Designing a nanobody against an RNA-binding protein

The target was an RNA-binding protein from Eubacteriales, possibly a single domain of it, and the binder was a nanobody. All structures and binding predictions here came from computation rather than measurement.

Target sequence: MAKIIDLKILPEYFSPVEKGVKKFEIRYNDRDYAVGDMLILREYDGECYTGRRVAVKITYIFNGGTYGVSDGYVILSIEKIKRRDRNVKKNN

Starting nanobody: QVQLVESGGGLVQAGGSLRLACIASGRTSSIIFTAWFRQAPGKEREFVAAIVRSRGDTYYGESVKGRFTISRDNAKNTVYLQMNRLKPEDTAVYFCAADDDSLGNPARAKEYSFWGQGTQVTVSS

Predicted structure:
């Protein structure tokens, strides 16, 4: 079953993801990330959450330990979730 | 939520050794990363080392590789920094930092939510 994972993200990385330009995340794999999982990226400026967030889906996972990416890290390919798709899943 | 207290700072001669400790309290089981940063007067805060609580993976700044060793004792909620072959340029305030999220870059101070007050290390020539 796909997980919903909350992560904080610095403003300099939040903005390009929110604009659809930055299509990846590099993270230490402490959450057992899987293709199809949803990330809720919450903007954190180093002192507080700003209130901005963006939802993305993991579409591909590159496991580290090669190509200069540290063991234990993953590169997550991400795509923004269409608003209609998100609303269909919130049937309360 | 998490409090960090550093200890073990002091004055040491060049070539000497010092061991810093960072003791965590509060919601310590949520910690994923613990790190040491340092700041000398007039300089930017510099990454020293980081360790992952669960797997013990370690990361080091280039200037300290081979001389400093970070370790943890999860039962004591303590992270240590063993500093060997100290040089005058290692003189700085050393800060412990921790975070409870998946970090993209353990070397970036902005990614850490919890900070200690710092402990002074002075290396005399």
């Amino acid at each position: 079953m796909a997980k919903i994972i909350d992560l904080k993200i610095l403003p300099e990385y939040f903005s390009p993801v929110e604009k659809g330009v930055k299509k990846f995340e590099i993270r230490y794999n402490d959450r057992d990330y899987a293709v199809g999982d949803m990330l809720i990226l919450r903007e954190y400026d180093g002192e507080c959450y700003t209130g901005r967030r963006v939802a993305v889906k993991i579409t591909y996972i590159f496991n580290g330990g090669t190509y200069g990416v540290s063991d234990g890290y993953v590169i997550l390919s991400i795509e923004k979730i269409k608003r209609r798709d998100r609303n269909v899943k919130k049937n309360n | 939520q998490v409090q960090l207290v550093e200890s073990g700072g002091g004055l040491v001669q060049a070539g000497g050794s010092l061991r810093l400790a960072c003791i965590a309290s509060g919601r310590t089981s949520s910690i994923i990363f613990t790190a040491w940063f340092r700041q000398a007067p007039g300089k930017e805060r510099e990454f020293v080392a980081a360790i992952v609580r669960s797997r013990g993976d370690t990361y080091y700044g280039e200037s300290v590789k081979g001389r400093f060793t970070i370790s943890r004792d999860n039962a004591k909620n303590t992270v240590y920094l063993q500093m060997n072959r100290l040089k005058p340029e290692d003189t700085a305030v050393y800060f412990c930092a921790a975070d409870d999220d998946s970090l993209g870059n353990p070397a970036r101070a902005k990614e850490y939510s919890f900070w200690g007050q710092g402990t002074q290390v002075t290396v005399s020539s």

The site included strand residues Leu7, Lys8, Arg27, Tyr28 and Tyr73, loop residues Leu10, Asn29, Asp30, Arg31 and Asp71, and helical Glu12. Numbering ran sequentially along each chain, without an antibody scheme. Each trial placed mutations in the parent sequence, the best nanobody so far, and their effects were judged together.

The variant with D57M in CDR2 and D101M in CDR3, modelled with the target, was seemingly a weaker binder than the parent sequence. Asp57 had hydrogen-bonded to target Tyr28, while Asp101 had bonded to the backbone of target Lys8 and formed a salt bridge with target Arg31. Methionine suits neither role, though no reliable pose emerged to confirm this explanation.

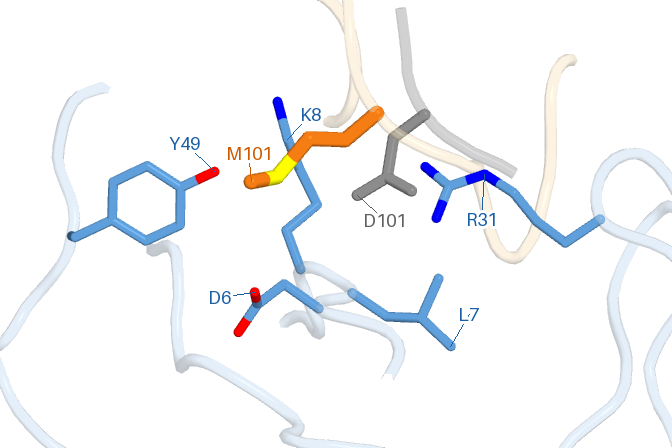
D101M near target Leu7, Lys8 and Arg31, with the old side chain gray, the new one orange and target residues blue. In every panel, a dashed line is a polar contact in that particular model; the text goes by what most predictions agree on, which may be fewer bonds.

Next to the parent sequence, the variant with S102N and S113D, both in CDR3, was predicted to bind far worse. Ser102 had hydrogen-bonded to target Asp30 and Tyr33, and Ser113 to target Lys8. Both replacements were larger, but the complex was too uncertain to show their contacts.

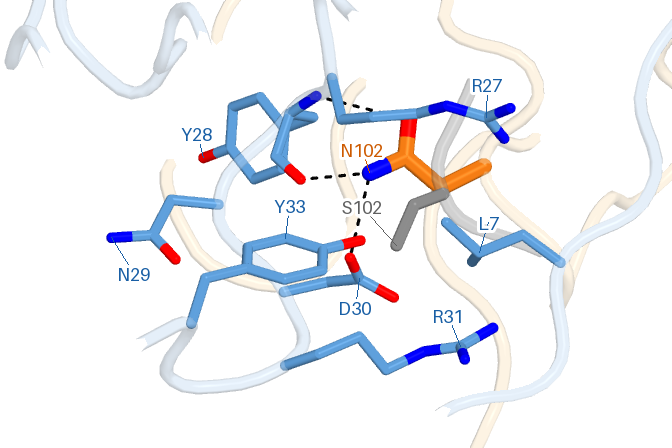
S102N beside target Arg27, Asp30 and Tyr33.

With Y59F in CDR2 and R108Y in CDR3, predicted binding was weaker than for the parent sequence. Phe59 still lay against target Tyr73. Tyr108 traded arginine's salt bridge with target Glu12 and hydrogen bond to target Tyr13 for a neutral bond to Glu12 and packing against target Leu10.

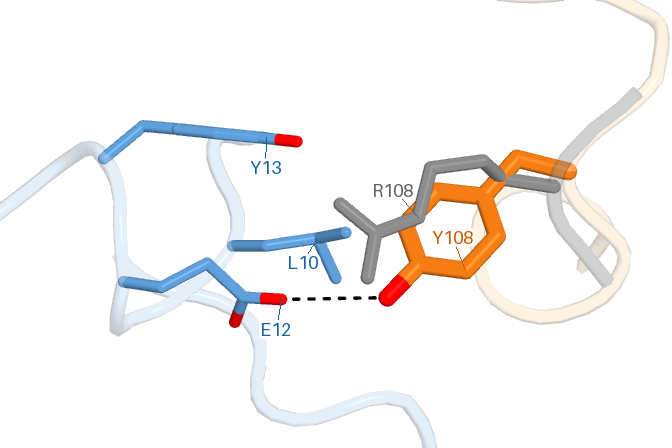
R108Y with target Leu10, Glu12 and Tyr13.

The predicted effect of V52T in CDR2 with R108D was improved target engagement. Threonine, similar in shape to valine, kept the packing against target Tyr28 and added a hydrogen bond to it. Binder Ile32 and Arg55 also settled against that ring, and Arg55 bonded to the backbone of target Asn29. Asp108 merely grazed target Leu10, so the old salt bridge was apparently dispensable. Both mutations entered the parent sequence.

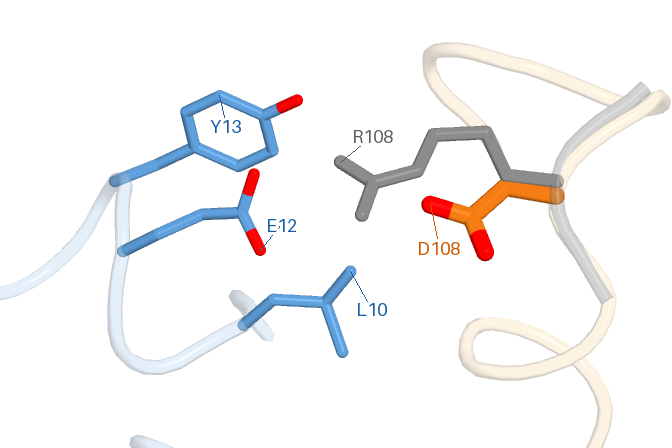
R108D with target Leu10, Glu12 and Tyr13.

The variant with T52F and R55K, both in CDR2, was seemingly a far weaker binder when modelled, and had no dependable pose. Thr52 and Arg55 had each packed against and hydrogen-bonded to target Tyr28, with Arg55 also reaching the target backbone at Asn29 and Gly72. Phenylalanine may have been too bulky, and lysine lacks arginine's broad hydrogen-bonding tip.

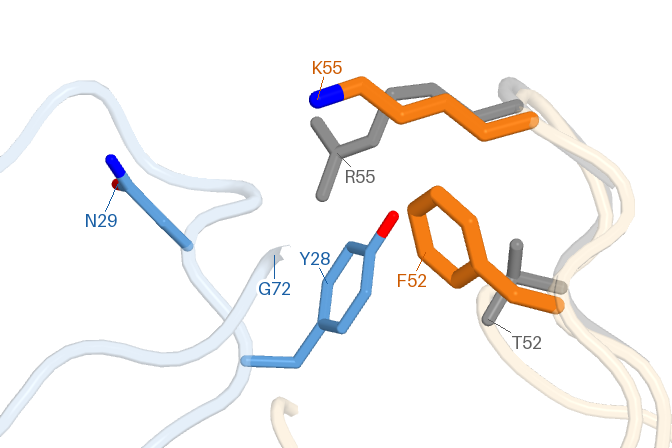
R55K and T52F near target Tyr28, Asn29 and Gly72.

Next to the parent sequence, the R55I and S113A variant was expected to bind worse. Neither new side chain could form hydrogen bonds, and the nanobody adopted a different pose. Ile55 only brushed target Lys57, while Ala113 lost the bond to target Lys8 and found no lasting partner.

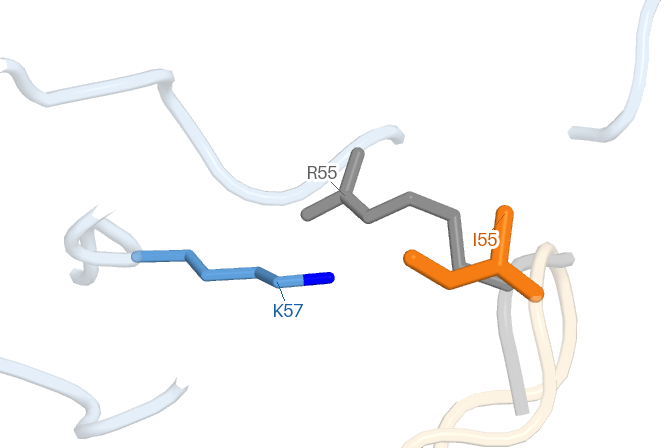
R55I near target Lys57, with the old binder laid onto the new pose.

With I32R in CDR1 and K110R in CDR3, predicted binding was stronger than for the parent sequence. Isoleucine had simply rested against target Tyr28 and Asp30. Arg32 formed a salt bridge with Asp30 and bonded to its backbone, plausibly offsetting the nearby positive charge of target Arg31, which also gained a hydrogen bond from binder Ser102. Arg110 preserved lysine's packing against target Leu10 and salt bridge with target Glu12. Both mutations were carried forward.

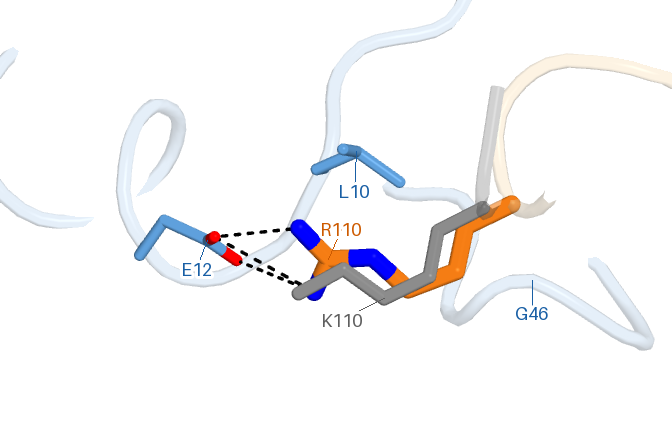
K110R with target Leu10 and Glu12.

The computed effect of D57N with E111L in CDR3 was improved engagement. Asn57 kept aspartate's packing and hydrogen bond at target Tyr28 while shedding a negative charge, perhaps helpful near target Asp71. Leu111 retained a backbone bond to target Lys8 and packed against that residue as well as target Leu10. New hydrogen bonds joined binder Tyr59 to the backbone of target Asp71, and the backbone of binder Leu103 to target Tyr73. Both mutations joined the parent sequence.

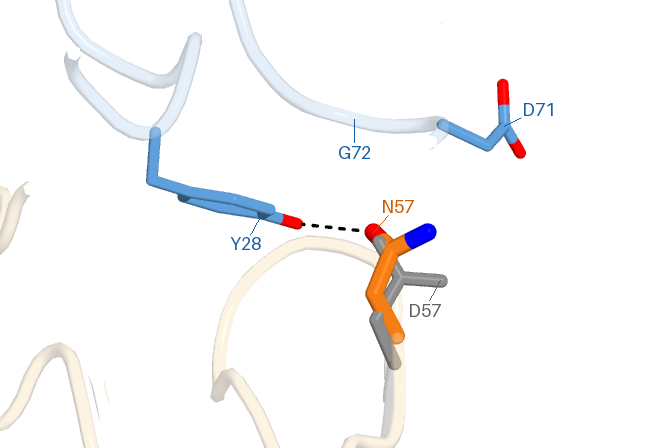
D57N with target Tyr28, Asp71 and Gly72.

The variant with S102E and G104L, both in CDR3, was seemingly a far weaker binder in the model. Glu102 gained a salt bridge with target Arg31 but put negative charge beside target Asp30, while binder Asp101 lost its own bridge to Arg31. Leu104 packed against target Tyr13 and Ile26, where glycine had made little contact. The added bulk may have disturbed the polar network.

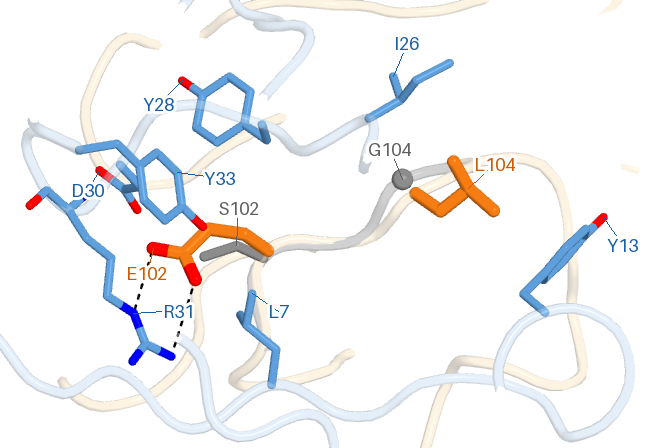
S102E and G104L among target Tyr13, Ile26, Asp30 and Arg31.

Next to the parent sequence, the R55L and S113F variant was predicted to bind worse. Leu55 gave up the hydrogen bond to the backbone of target Asn29, and Phe113 the one to target Lys8. Both hydrophobic side chains only skimmed the target, offering little in return.

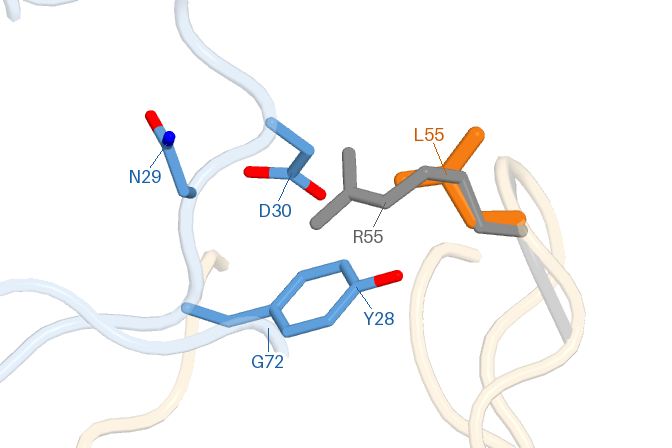
R55L near target Tyr28 and Asn29.

With R55H and S102Q in place, expected binding was far weaker than for the parent sequence. The shorter His55 lost the bond to target Asn29. Gln102 still bonded to target Asp30 but no longer to target Arg31. Binder Asp101 switched from Arg31 to target Arg27, and binder Leu103 lost its backbone pairing with target Tyr28, suggesting a displaced CDR3.

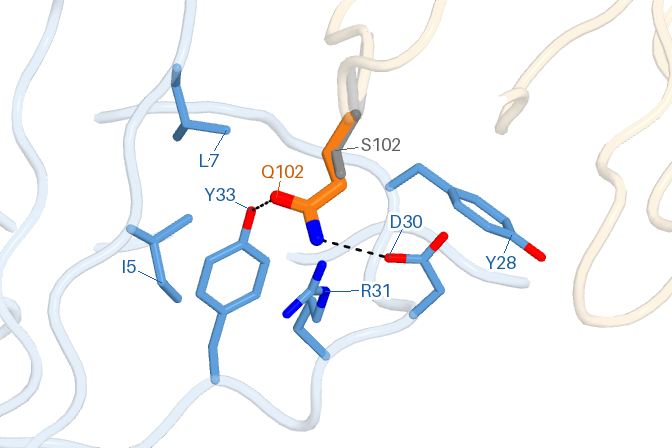
S102Q among target Leu7, Tyr28, Asp30 and Arg31.

The predicted effect of R32F with D99T in CDR3 was greatly reduced engagement. Phe32 still lay against target Asp30 and Arg31, but without arginine's salt bridge or hydrogen bond. Thr99 abandoned the salt bridge to target Lys8. Binder Asp100 took over that pairing, apparently without making up for the losses.

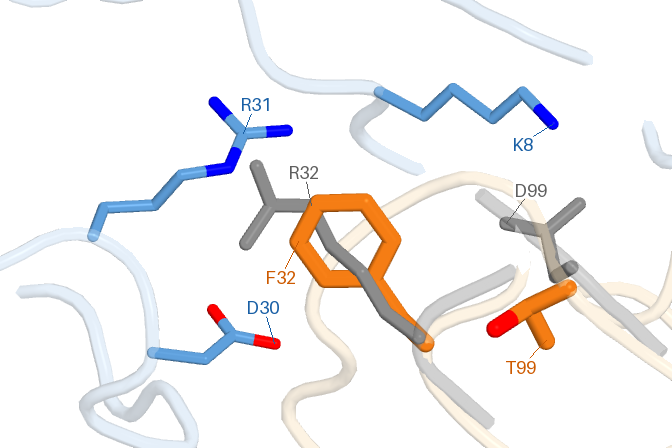
R32F and D99T with target Lys8, Asp30 and Arg31.

The variant with S54N in CDR2 and S102I, once modelled, was seemingly a far weaker binder. Asn54 kept serine's hydrogen bond to target Tyr28. Ile102 packed more widely but could not bond to target Asp30 or Arg31, and covering charged groups with a hydrophobic side chain was probably costly.

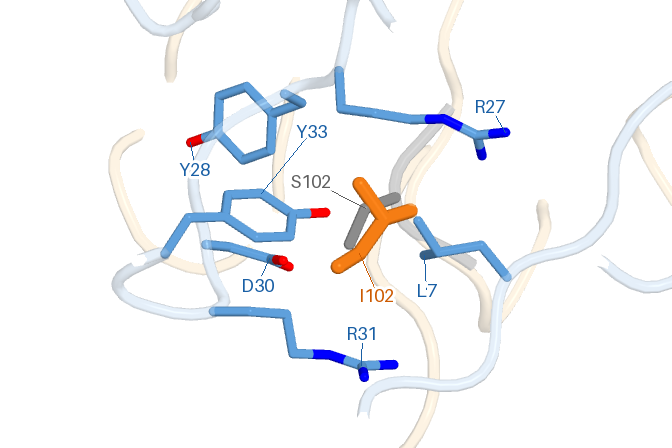
S102I among target Leu7, Tyr28, Asp30 and Arg31.

Next to the parent sequence, the D101Q and S113T variant was computed to bind far worse. Thr113 kept the hydrogen bond to target Lys8. Gln101 preserved the contacts with target Leu7 and Lys8 and reached target Tyr49, but lacked the charge to pair with target Arg31. Binder Arg32 and Ser102 also lost hold of Arg31, which suggested that the aspartate helped position it.

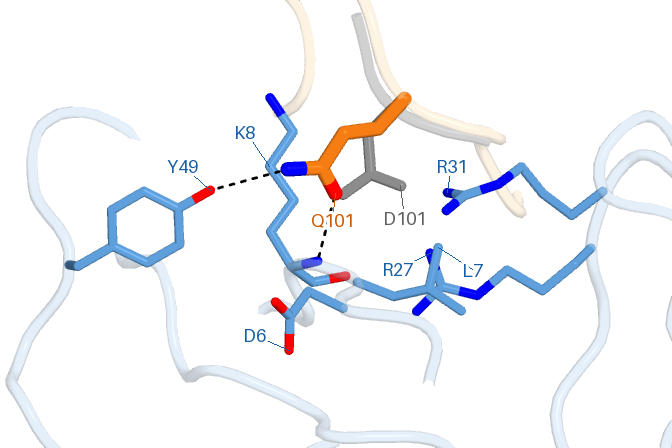
D101Q with target Leu7, Lys8, Arg31 and Tyr49.

With R32Y and S113A in place, predicted binding was far weaker than for the parent sequence. Like phenylalanine, Tyr32 packed against target Asp30 and Arg31 without replacing arginine's polar bonds. Ala113 again lost the hydrogen bond to target Lys8.

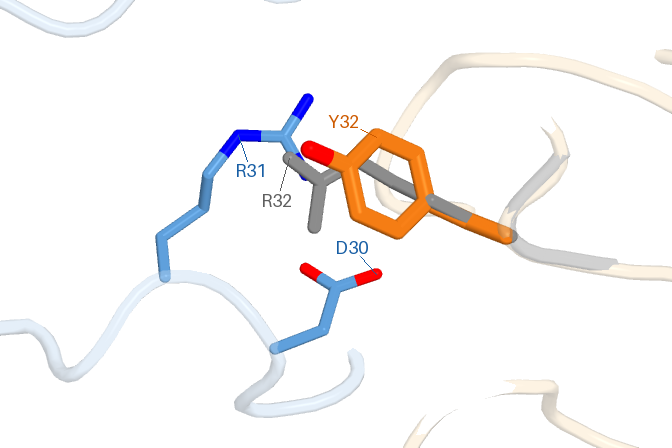
R32Y beside target Asp30 and Arg31.

The expected effect of T52V with R110K, both returns to starting residues, was reduced engagement. Lys110 made the same contacts as arginine, while Val52 lost the hydrogen bond to target Tyr28. Binder Ser54 and Tyr59 lost hydrogen bonds too. The contacts pointed toward the missing hydroxyl, though neither mutation was tested alone.

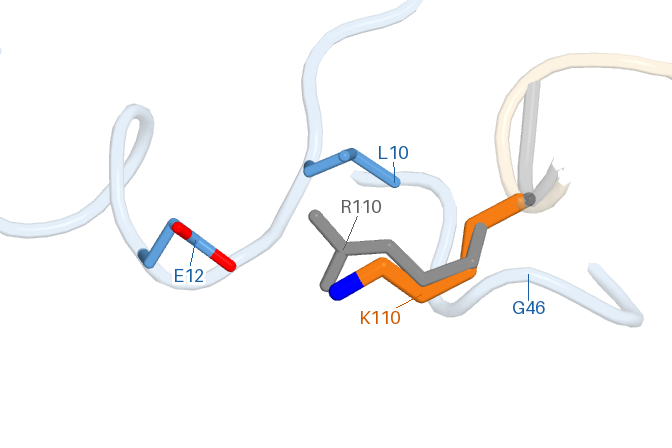
R110K with target Leu10 and Glu12.

The modelled N57E and L111D variant was seemingly a far weaker binder than the parent sequence. Glu57 lost the hydrogen bond to target Tyr28 and restored negative charge near target Asp71. Asp111 kept its backbone bond but no longer packed against target Lys8 and Leu10. The hydrogen bonds from binder Tyr59 and Leu103 to target Asp71 and Tyr73 also disappeared.

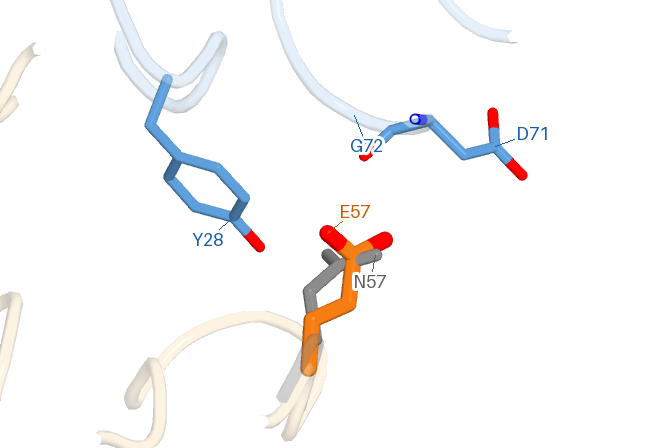
N57E with target Tyr28, Asp71 and Gly72.

Next to the parent sequence, the N57T and L111F variant was predicted to bind far worse. Both residues kept their predecessors' contacts, which left the large drop poorly explained. Their altered shapes may have shifted the loops, since binder Ser54, Tyr59 and Leu103 each lost a hydrogen bond.

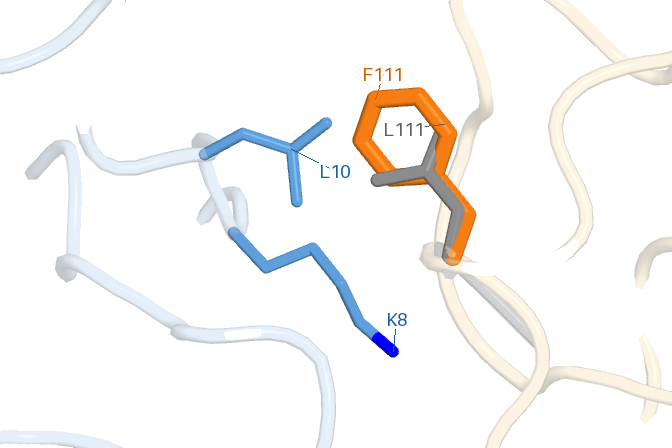
L111F with target Lys8 and Leu10.

The best design overall carried I32R, V52T, D57N, R108D, K110R and E111L. It had a confidently modelled interface and was predicted to bind far better than the starting nanobody.

Final nanobody: QVQLVESGGGLVQAGGSLRLACIASGRTSSIRFTAWFRQAPGKEREFVAAITRSRGNTYYGESVKGRFTISRDNAKNTVYLQMNRLKPEDTAVYFCAADDDSLGNPADARLYSFWGQGTQVTVSS

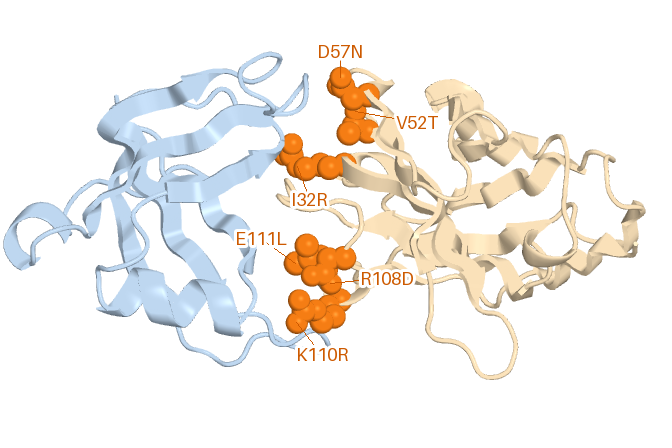
The final complex, with the target pale blue, the binder pale orange and side chains differing from the start as orange spheres.

Because mutations came in pairs, preferences at single positions remained inferences. Around target Tyr28, the predictions favored binder Phe33 for packing and compact hydrogen-bonding side chains in Thr52, Ser54 and Asn57. Nearby, they favored the long Arg55 reaching the backbone of target Asn29, and Tyr59 against target Asp71 and Tyr73. At target Asp30 and Arg31, they favored complementary charges from binder Arg32 and Asp101, with a small hydroxyl at Ser102 and backbone bonds from Ser102 and Leu103 to the adjoining strand. Along target Lys8, Leu10 and Glu12, they favored acidic Asp99, positive Arg110, aliphatic Leu111 and small, polar Ser113.

The predictions disfavored variants that enlarged binder Ser102, neutralized Asp101, replaced Arg55 or Ser113, put an aromatic ring at position 32, or returned acids to positions 57 and 111. Extra packing generally did not repay the loss of a salt bridge or hydrogen bond in these models.